The starting design is a nanobody directed at a putative modified peptide from Xanthomonas campestris pv. translucens.

Target: MNTARHDPLPADIADRLLELLSTDDAFRASFQENPVAALASLGYKPADQALAADPKPPKQGAPFYCMTSQQLASKEEIAKARKELVSHLTVDGNHHVIFAFEAGKVASTVSLK

Starting nanobody: QVQLVESGGGSVQAGGSLRLSCAASGSISRIFYMGWYRQAPGKQRELVAAIFDNGHTVYADFVKGRFTISRDNAKNTVYLQMNSLKPEDTAVYYCKAEVSLSSSSGRLYPYWGQGTQVTVSS

Co-folded model of the target and the binder:
């Protein structure tokens, strides 16, 4: 089963994350290399703790694996889906959400049912 | 409220080296990252390298180990050491910083330098 679970992001962290992912090439490069390190740089303490435990990019079964991508979705794709992504990232619960930031898959991954 | 001043650009023969500097000044609470972008005539501005306040560095694929970004925290200054320069590196190089301006806010704002010309002749 290819599932990952993490606590919901605080609304302010999710907002900063999505603003930078939709506008900033340097942050996008950092996030694709290691989403845990990128979240830690935004001041998200659980990411700090995960980075301290293992500085390498997350693999299957690790915290934040669901945020990895082979090809990070474009600025435009993320901006277009921003409301759905905010809702998705801040929702408390046990979700089988994987790879929400994969290019071409954002809308289908975060679609409401 | 924040100014970025680039220096170190100029002309060099292919295979040569240049070191760019960018100093940030003003009412800065925190520098989230500083980095370099470049823009050649008729092309879009593209990331070259960045260094984040947690020490992480990122490089564009075209750098291929030729450039090194570094930071002097005491001076709020970032450097780009550019080695093995090629004519295709000819561009205006822009410093960029993402910073927070006040102790009561975590919001980040982008600032850009005015750019410094790098010209690499064959």
């Amino acid at each position: 089963m290819n599932t990952a679970r993490h606590d919901p992001l605080p609304a302010d962290i999710a907002d900063r994350l999505l603003e930078l992912l939709s506008t900033d090439d340097a942050f996008r490069a950092s996030f694709q290399e290691n989403p845990v390190a990128a979240l830690a740089s935004l001041g998200y303490k659980p990411a700090d703790q995960a980075l301290a435990a293992d500085p390498k990019p997350p693999k299957q079964g690790a915290p934040f694996y669901c945020m990895t991508s082979q090809q990070l979705a474009s600025k435009e794709e993320i901006a277009k889906a921003r409301k759905e992504l905010v809702s998705h990232l801040t929702v408390d619960g046990n979700h089988h959400v994987i790879f929400a930031f994969e290019a071409g898959k954002v809308a289908s991954t975060v679609s409401l049912k | 409220q924040v100014q970025l001043v680039e220096s170190g650009g100029g002309s060099v023969q292919a295979g040569g080296s240049l070191r760019l500097s960018c100093a940030a000044s003003g009412s800065i609470s925190r520098i989230f990252y500083m980095g370099w972008y470049r823009q050649a005539p008729g092309k879009q501005r593209e990331l070259v390298a960045a260094i984040f306040d947690n020490g992480h560095t990122v490089y564009a694929d075209f750098v291929k180990g030729r450039f090194t970004i570094s930071r002097d925290n005491a001076k709020n200054t970032v450097y780009l050491q550019m080695n093995s320069l090629k004519p295709e590196d000819t561009a205006v190089y822009y410093c960029k910083a993402e910073v927070s301006l006040s102790s009561s806010s975590g919001r980040l704002y982008p600032y850009w330098g005015q750019g410094t010309q790098v010209t690499v002749s064959s």

Numbering runs sequentially along each chain, without an antibody numbering scheme. The nanobody sits against a largely helical surface. In CDR1, its R30 hydrogen-bonds to the backbone of target S41, F32 rests on a hydrophobic patch, and Y33 hydrogen-bonds to target D24. Framework residues Y37 and L47 meet target D25 and A26, while F52, H56 and V58 of CDR2 lie along the target between A26 and A37. In CDR3, K96 forms a salt bridge with target D24, with E98 close by.

Each mutant is built from the best design so far, called the parent, and compared with it. All structures and binding effects here are computed estimates that experiments would have to confirm.

## Mutant 1

Problem: We change F to Q at position 32 and E to I at position 98. F32 packs against target L20, F27, S41 and L42, while E98 sits near the like-charged target D24. Which direction does predicted binding move?

Solution: Sharply downward, and the model cannot place the mutant reliably. Putting a polar amide on a hydrophobic patch may cost more than removing a charge repulsion gains, though the two effects cannot be separated.

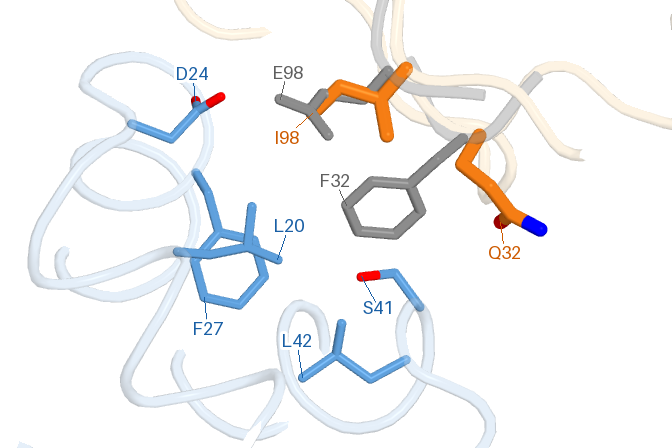
F to Q at 32 and E to I at 98, overlaid on the parent's pose near target L20, D24, F27 and L42, with old side chains gray, new ones orange and target residues blue. Here and below, any dashes link polar atoms that lie close in one sampled model; the text counts only contacts that most of the models share.

## Mutant 2

Problem: The nanobody's F52 lies against target A26, F27 and S30. With F to V at position 52, is the mutant predicted to bind more strongly?

Solution: No, it appears to bind far more weakly, and no dependable pose emerges. Valine is hydrophobic too, but probably too short to cover what the ring covers.

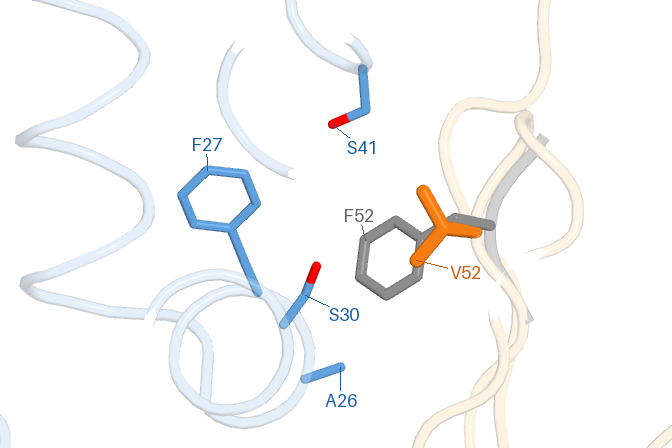
F to V at 52, overlaid on the parent's pose beside target A26, F27 and S30.

## Mutant 3

Problem: Y33 hydrogen-bonds to target D24 and packs against it and A26. Might Y to D at position 33 be expected to make binding poorer?

Solution: Yes, much poorer binding is expected, with the docking left uncertain. Aspartate gives up the ring and the hydrogen-bond donor, and would likely repel target D24.

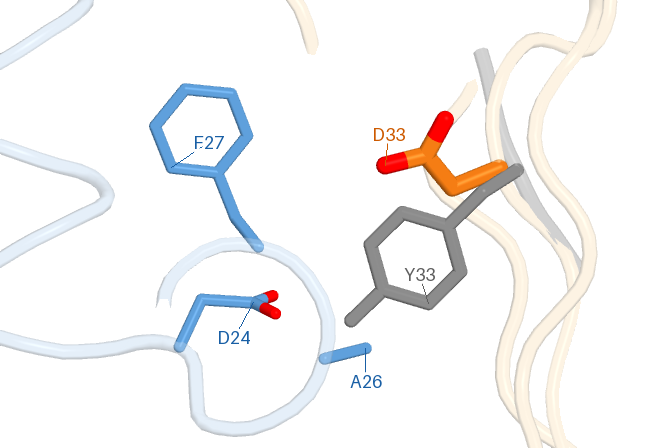
Y to D at 33, overlaid on the parent's pose near target D24 and A26.

## Mutant 4

Problem: D53, in CDR2, makes no lasting contact with the target. Can a mutant with D to S at position 53 out-bind the parent in the model?

Solution: Yes, it can, and it becomes the parent. S53 only grazes target S41, so contacts do little to explain the gain. Shedding a negative charge near a target surface with several acidic residues may help.

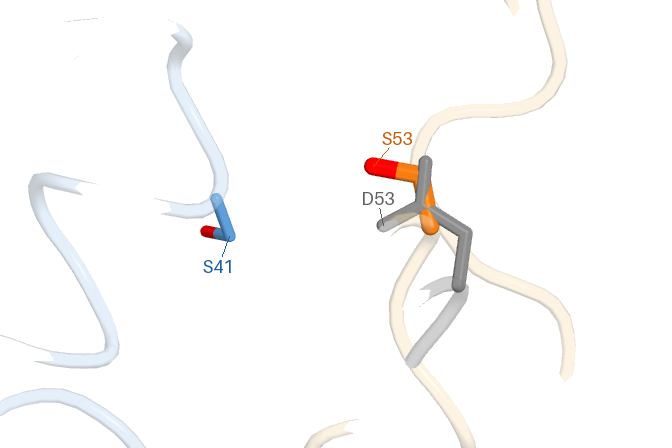
D to S at 53, with target S41.

## Mutant 5

Problem: We make T to S at position 57 and V to Y at position 58. T57 brushes target E33, and V58 packs against target A29 and S30. Does the pair improve predicted binding, or is it a liability?

Solution: It is a serious liability, leaving no trustworthy pose. Tyrosine may be too large to sit where valine meets the helix, although the serine could contribute.

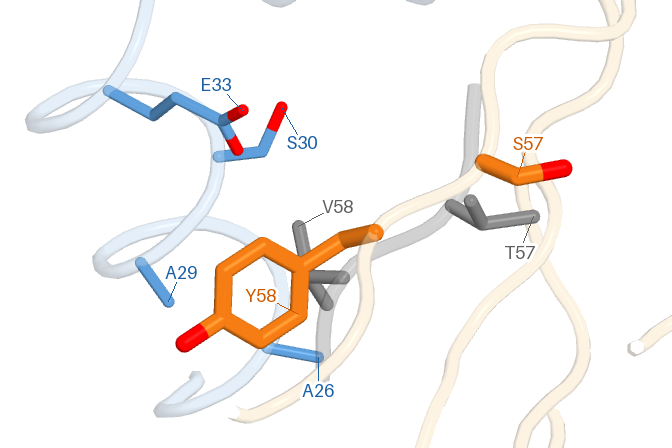
V to Y at 58 and T to S at 57, near target A29, S30 and E33.

## Mutant 6

Problem: Now V to W at position 58 is the sole mutation, replacing the valine that rests on target A29 and S30. Which way does computed binding move?

Solution: Steeply downward, with no settled binding position. A large aromatic here is damaging by itself, which supports the idea that space against this helix is tight.

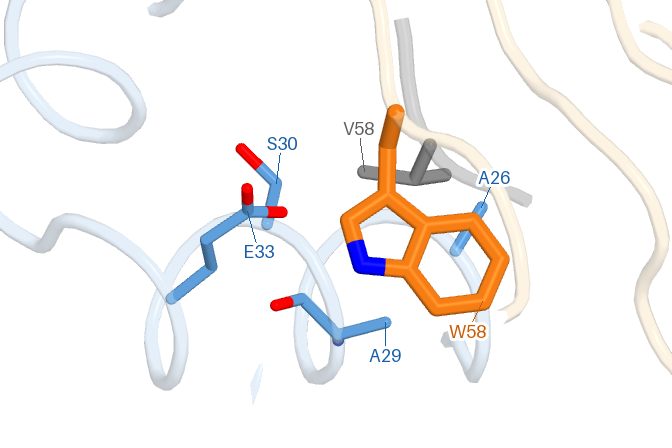
V to W at 58, near target A26, A29 and S30.

## Mutant 7

Problem: We return to the ring that contacts target A26, F27 and S30. Is F to I at position 52 predicted to give stronger binding?

Solution: No, binding appears much weaker, and the model is unsure where the nanobody sits. Isoleucine's extra carbon over valine is not enough, suggesting that the position needs a broad, flat side chain.

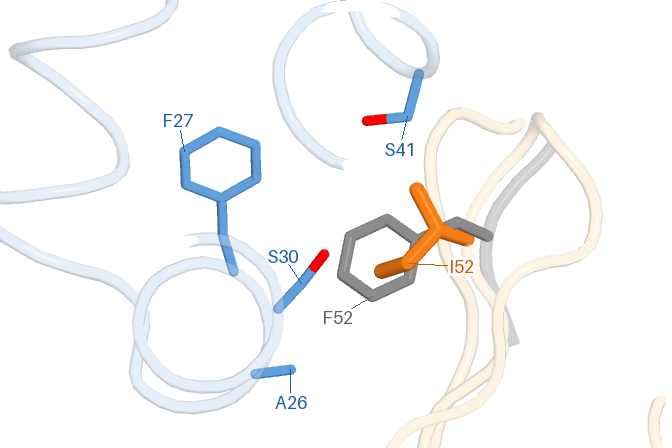
F to I at 52, overlaid on the parent's pose beside target A26, F27 and S30.

## Mutant 8

Problem: Y to W at position 33 puts a different aromatic where tyrosine meets target D24 and A26. Should we expect poorer binding?

Solution: Yes, far poorer binding is expected, and no reliable complex is found. Tryptophan can donate a hydrogen bond, but its wider ring probably cannot fit and reach D24 as tyrosine does.

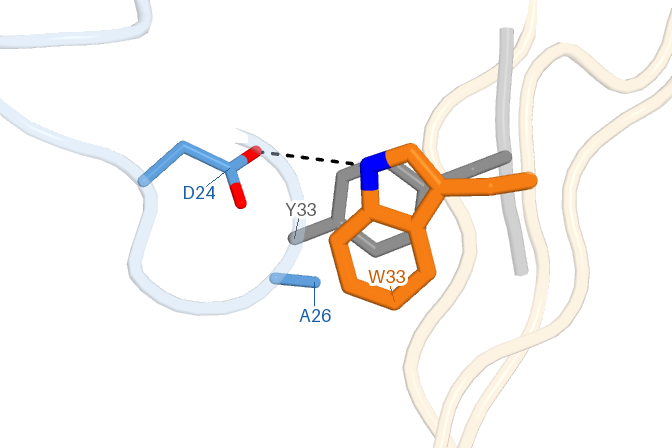
Y to W at 33, with target D24 and A26.

## Mutant 9

Problem: Take A to V at position 50 with N to W at position 54. A50 lightly touches target A26, while N54 hydrogen-bonds to the backbone of target A37 and packs against S41. Can this mutant out-bind the parent computationally?

Solution: No, it falls far short, and its placement is uncertain. Both mutations add bulk in CDR2, and either could crowd the target.

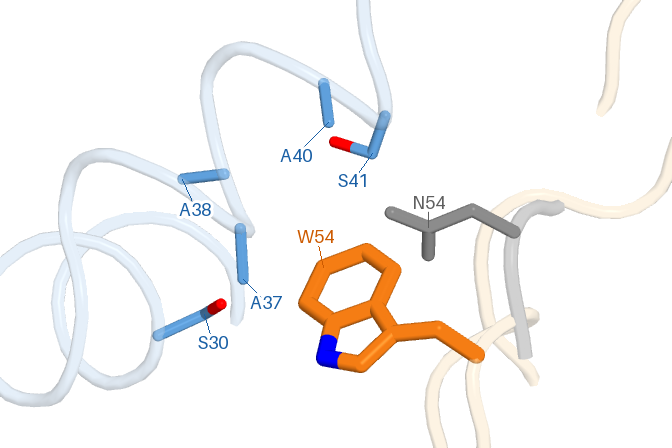
N to W at 54, near target A37, A40 and S41.

## Mutant 10

Problem: N to V at position 54 replaces the amide that bonds to the backbone of target A37 and leans on S41. Is this a predicted improvement or a liability?

Solution: It is an improvement, and the mutant becomes the parent, carrying S53 and V54. The valine packs against target A40, S41 and L51. A snug nonpolar fit seems worth more than the lost hydrogen bond, perhaps because asparagine must shed water to make that bond.

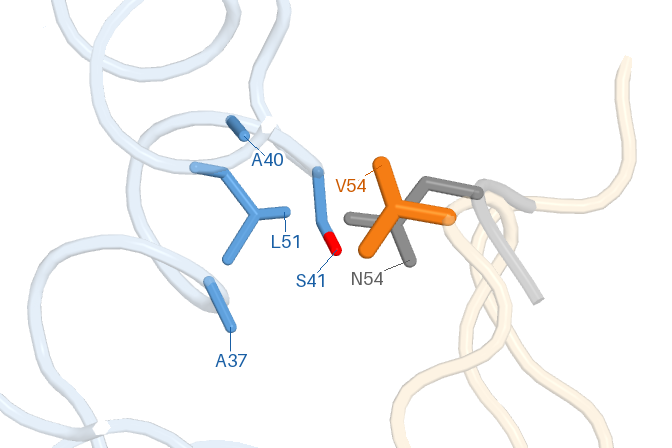
N to V at 54, with target A37, A40, S41 and L51.

## Mutant 11

Problem: We combine F to S at position 32 with V to P at position 58. F32 covers target L20, F27, S41 and L42, and V58 covers target A29 and S30. In which direction does modelled binding go?

Solution: Far downward. S32 hydrogen-bonds to target S41, including its backbone, and P58 keeps only A29. Elsewhere, nanobody V54 reaches target A37, E98 forms a salt bridge with target R16, and L108 meets target L42. These additions apparently cannot repay the lost hydrophobic packing at 32 or a possible backbone distortion from proline.

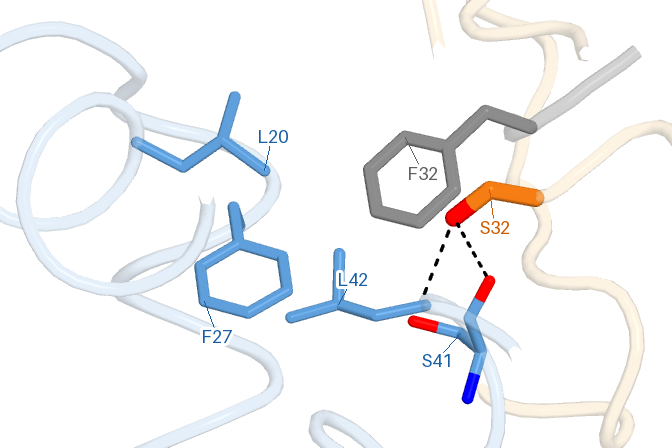
F to S at 32, with target L20, F27, S41 and L42.

## Mutant 12

Problem: The parent's S53 just skims target S41. Is S to A at position 53 predicted to strengthen binding?

Solution: No, binding appears comparable, so the parent keeps its serine. A53 has no persistent contact, and neighboring F52 loses a contact that it makes with target S41 in the parent. The hydroxyl seems dispensable, suggesting that the earlier gain came from removing aspartate.

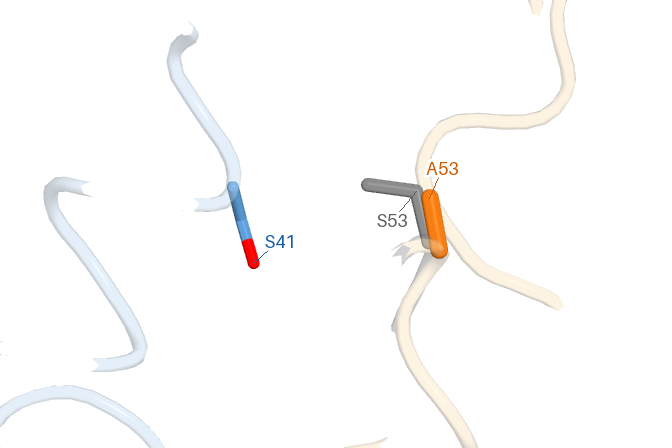
S to A at 53, with target S41.

## Mutant 13

Problem: Y to W at position 33 is paired with H to S at position 56. Y33 engages target D24 and A26, and H56 now hydrogen-bonds to target S30 while packing against S30, E33 and A37. Might this mutant be expected to bind more poorly?

Solution: Yes, it should bind much more poorly, and no convincing pose is obtained. W33 is already damaging alone, so we learn little about H56.

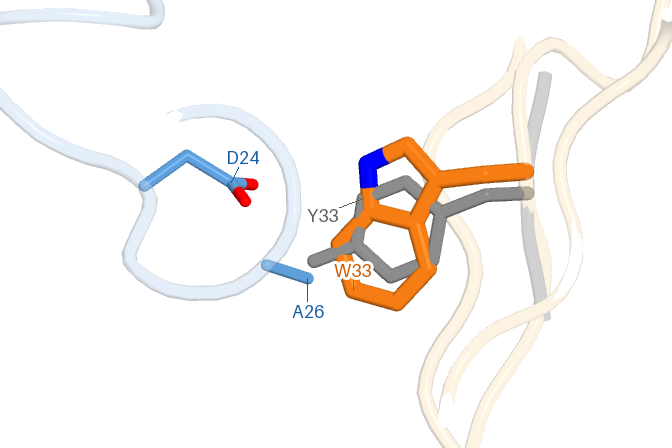
Y to W at 33, beside target D24 and A26.

## Mutant 14

Problem: Consider Y to S at position 33 with V to I at position 54. Y33 holds target D24 and A26, while V54 contacts target A40, S41 and L51. Can the mutant beat the parent's predicted binding?

Solution: No, it falls short, though by less than the other position 33 mutants. S33 makes no stable contact, and I54 keeps A40 and S41 but trades L51 for A37. Serine may simply leave a gap without adding repulsion or crowding, but the isoleucine's share in the result is unknown.

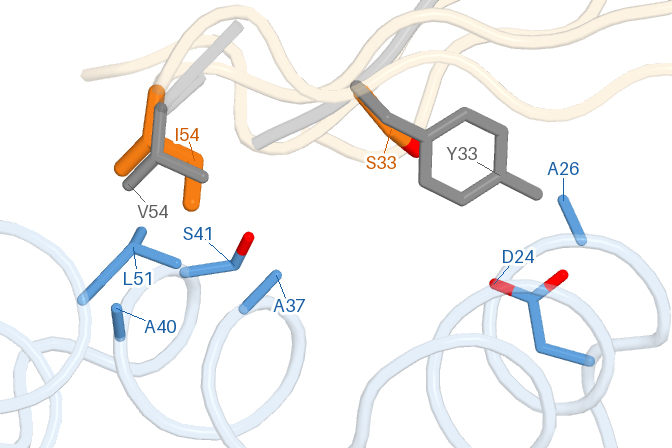
V to I at 54 and Y to S at 33, with target D24, A26, A37, A40 and S41.

## Mutant 15

Problem: F to W at position 32 enlarges the ring lying on target L20, F27, S41 and L42. Does it improve computed binding, or is it a liability?

Solution: It is a major liability. W32 keeps S41 and L42 and reaches target G43, but leaves L20 and F27. The larger ring probably cannot settle into the patch and shifts toward its edge.

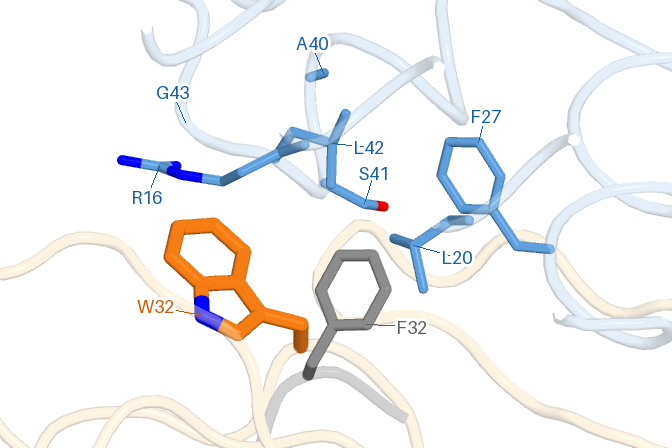
F to W at 32, with target L20, F27, S41, L42 and G43.

## Mutant 16

Problem: V54 nestles against target A40, S41 and L51. Where does predicted binding go with V to F at position 54?

Solution: Well downward. F54 still touches A40 and S41 but loses L51. This site seems to suit a compact hydrophobic group, which also fits the poor showing of the mutant containing W54.

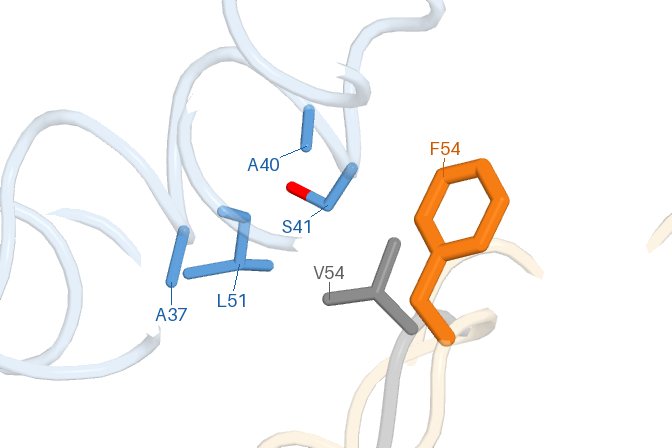
V to F at 54, with target A40, S41 and L51.

## Mutant 17

Problem: We make F to I at position 32 and G to P at position 106. F32 sits on target L20, F27, S41 and L42, while G106, in CDR3, only brushes target R16. Is the mutant predicted to bind more strongly?

Solution: Yes, it appears to, and both mutations pass into the new parent. I32 retains S41 and L42. P106 packs against target D12, and its backbone hydrogen-bonds to R16. Nanobody R30 also gains a hydrogen bond to the backbone of target A40, V54 reaches target A37, and E98 packs against target L20.

Proline may steady CDR3 against the target while isoleucine keeps position 32 nonpolar without excess bulk. Neither mutation is tested alone, so the credit belongs to the pair.

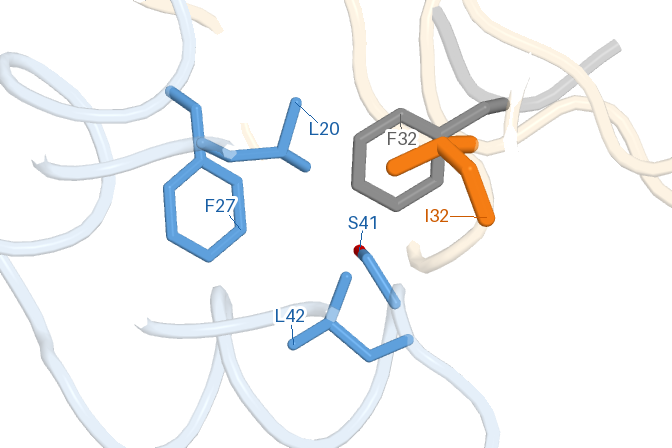
F to I at 32, with target L20, F27, S41 and L42.

## Mutant 18

Problem: F to I at position 52 comes with S to A at position 100. F52 spans target A26, F27, S30 and S41, and S100 makes glancing contact with target R16. Is poorer binding expected?

Solution: Yes, much poorer, so the parent stands. I52 keeps S30 and S41 but loses A26 and F27, while A100 still skims R16. The lost packing is the likelier cause, since I52 alone is also damaging in an earlier parent.

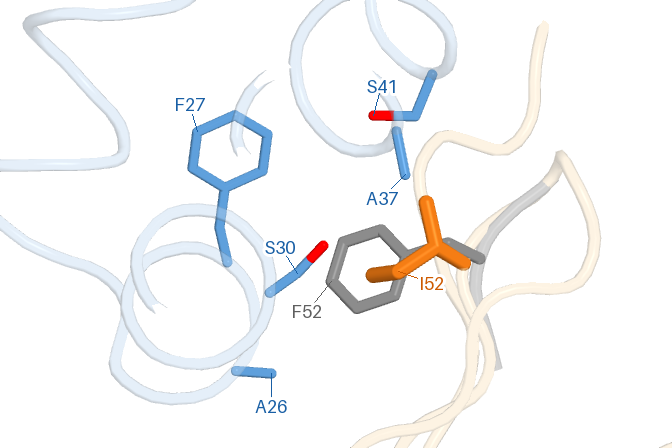
F to I at 52, with target A26, F27, S30 and S41.

## The final design and what the target wants

The best design is mutant 17, carrying F to I at position 32, D to S at position 53, N to V at position 54 and G to P at position 106. It is predicted to bind far better than the starting design, and its interface is modelled with confidence.

Final nanobody: QVQLVESGGGSVQAGGSLRLSCAASGSISRIIYMGWYRQAPGKQRELVAAIFSVGHTVYADFVKGRFTISRDNAKNTVYLQMNSLKPEDTAVYYCKAEVSLSSSSPRLYPYWGQGTQVTVSS

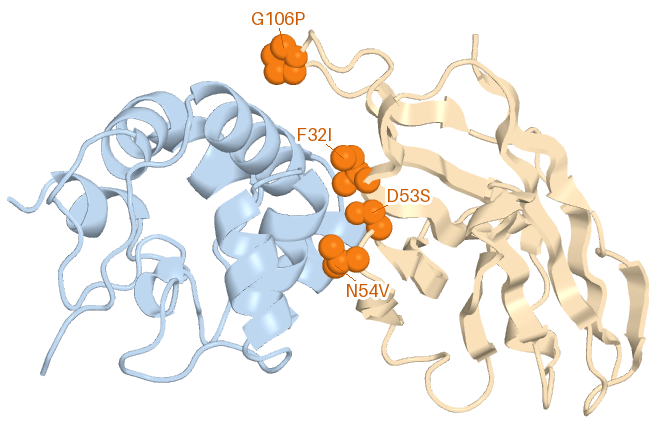
The whole final complex, with the target pale blue, the nanobody pale orange and the side chains that differ from the start as orange spheres.

The predictions favor keeping two nanobody aromatics: Y33, which hydrogen-bonds to target D24, and F52, which spreads over target A26, F27, S30 and S41. Around them, they favor compact hydrophobic residues: V54 against target A37, A40 and L51, and V58 against target A29 and S30. Position 53 does best small and uncharged. I32 on target S41 and L42 is favored in combination with P106 at target D12 and R16.

The nanobody's R30, Y37, H56 and K96 supply further polar contacts, and L47 and L108 add packing, though none is tested individually. E98 remains near the like-charged target D24, and whether replacing it alone would help is unresolved.

The predictions argue against tryptophan at 32, 33 or 58, phenylalanine at 54, valine or isoleucine at 52, and aspartate at 33 or 53. Polar residues at 32 also fare badly, though only paired mutations test them. Overall, the modelled target favors side chains closely matched in size and shape to each site, and extra bulk repeatedly counts against a design.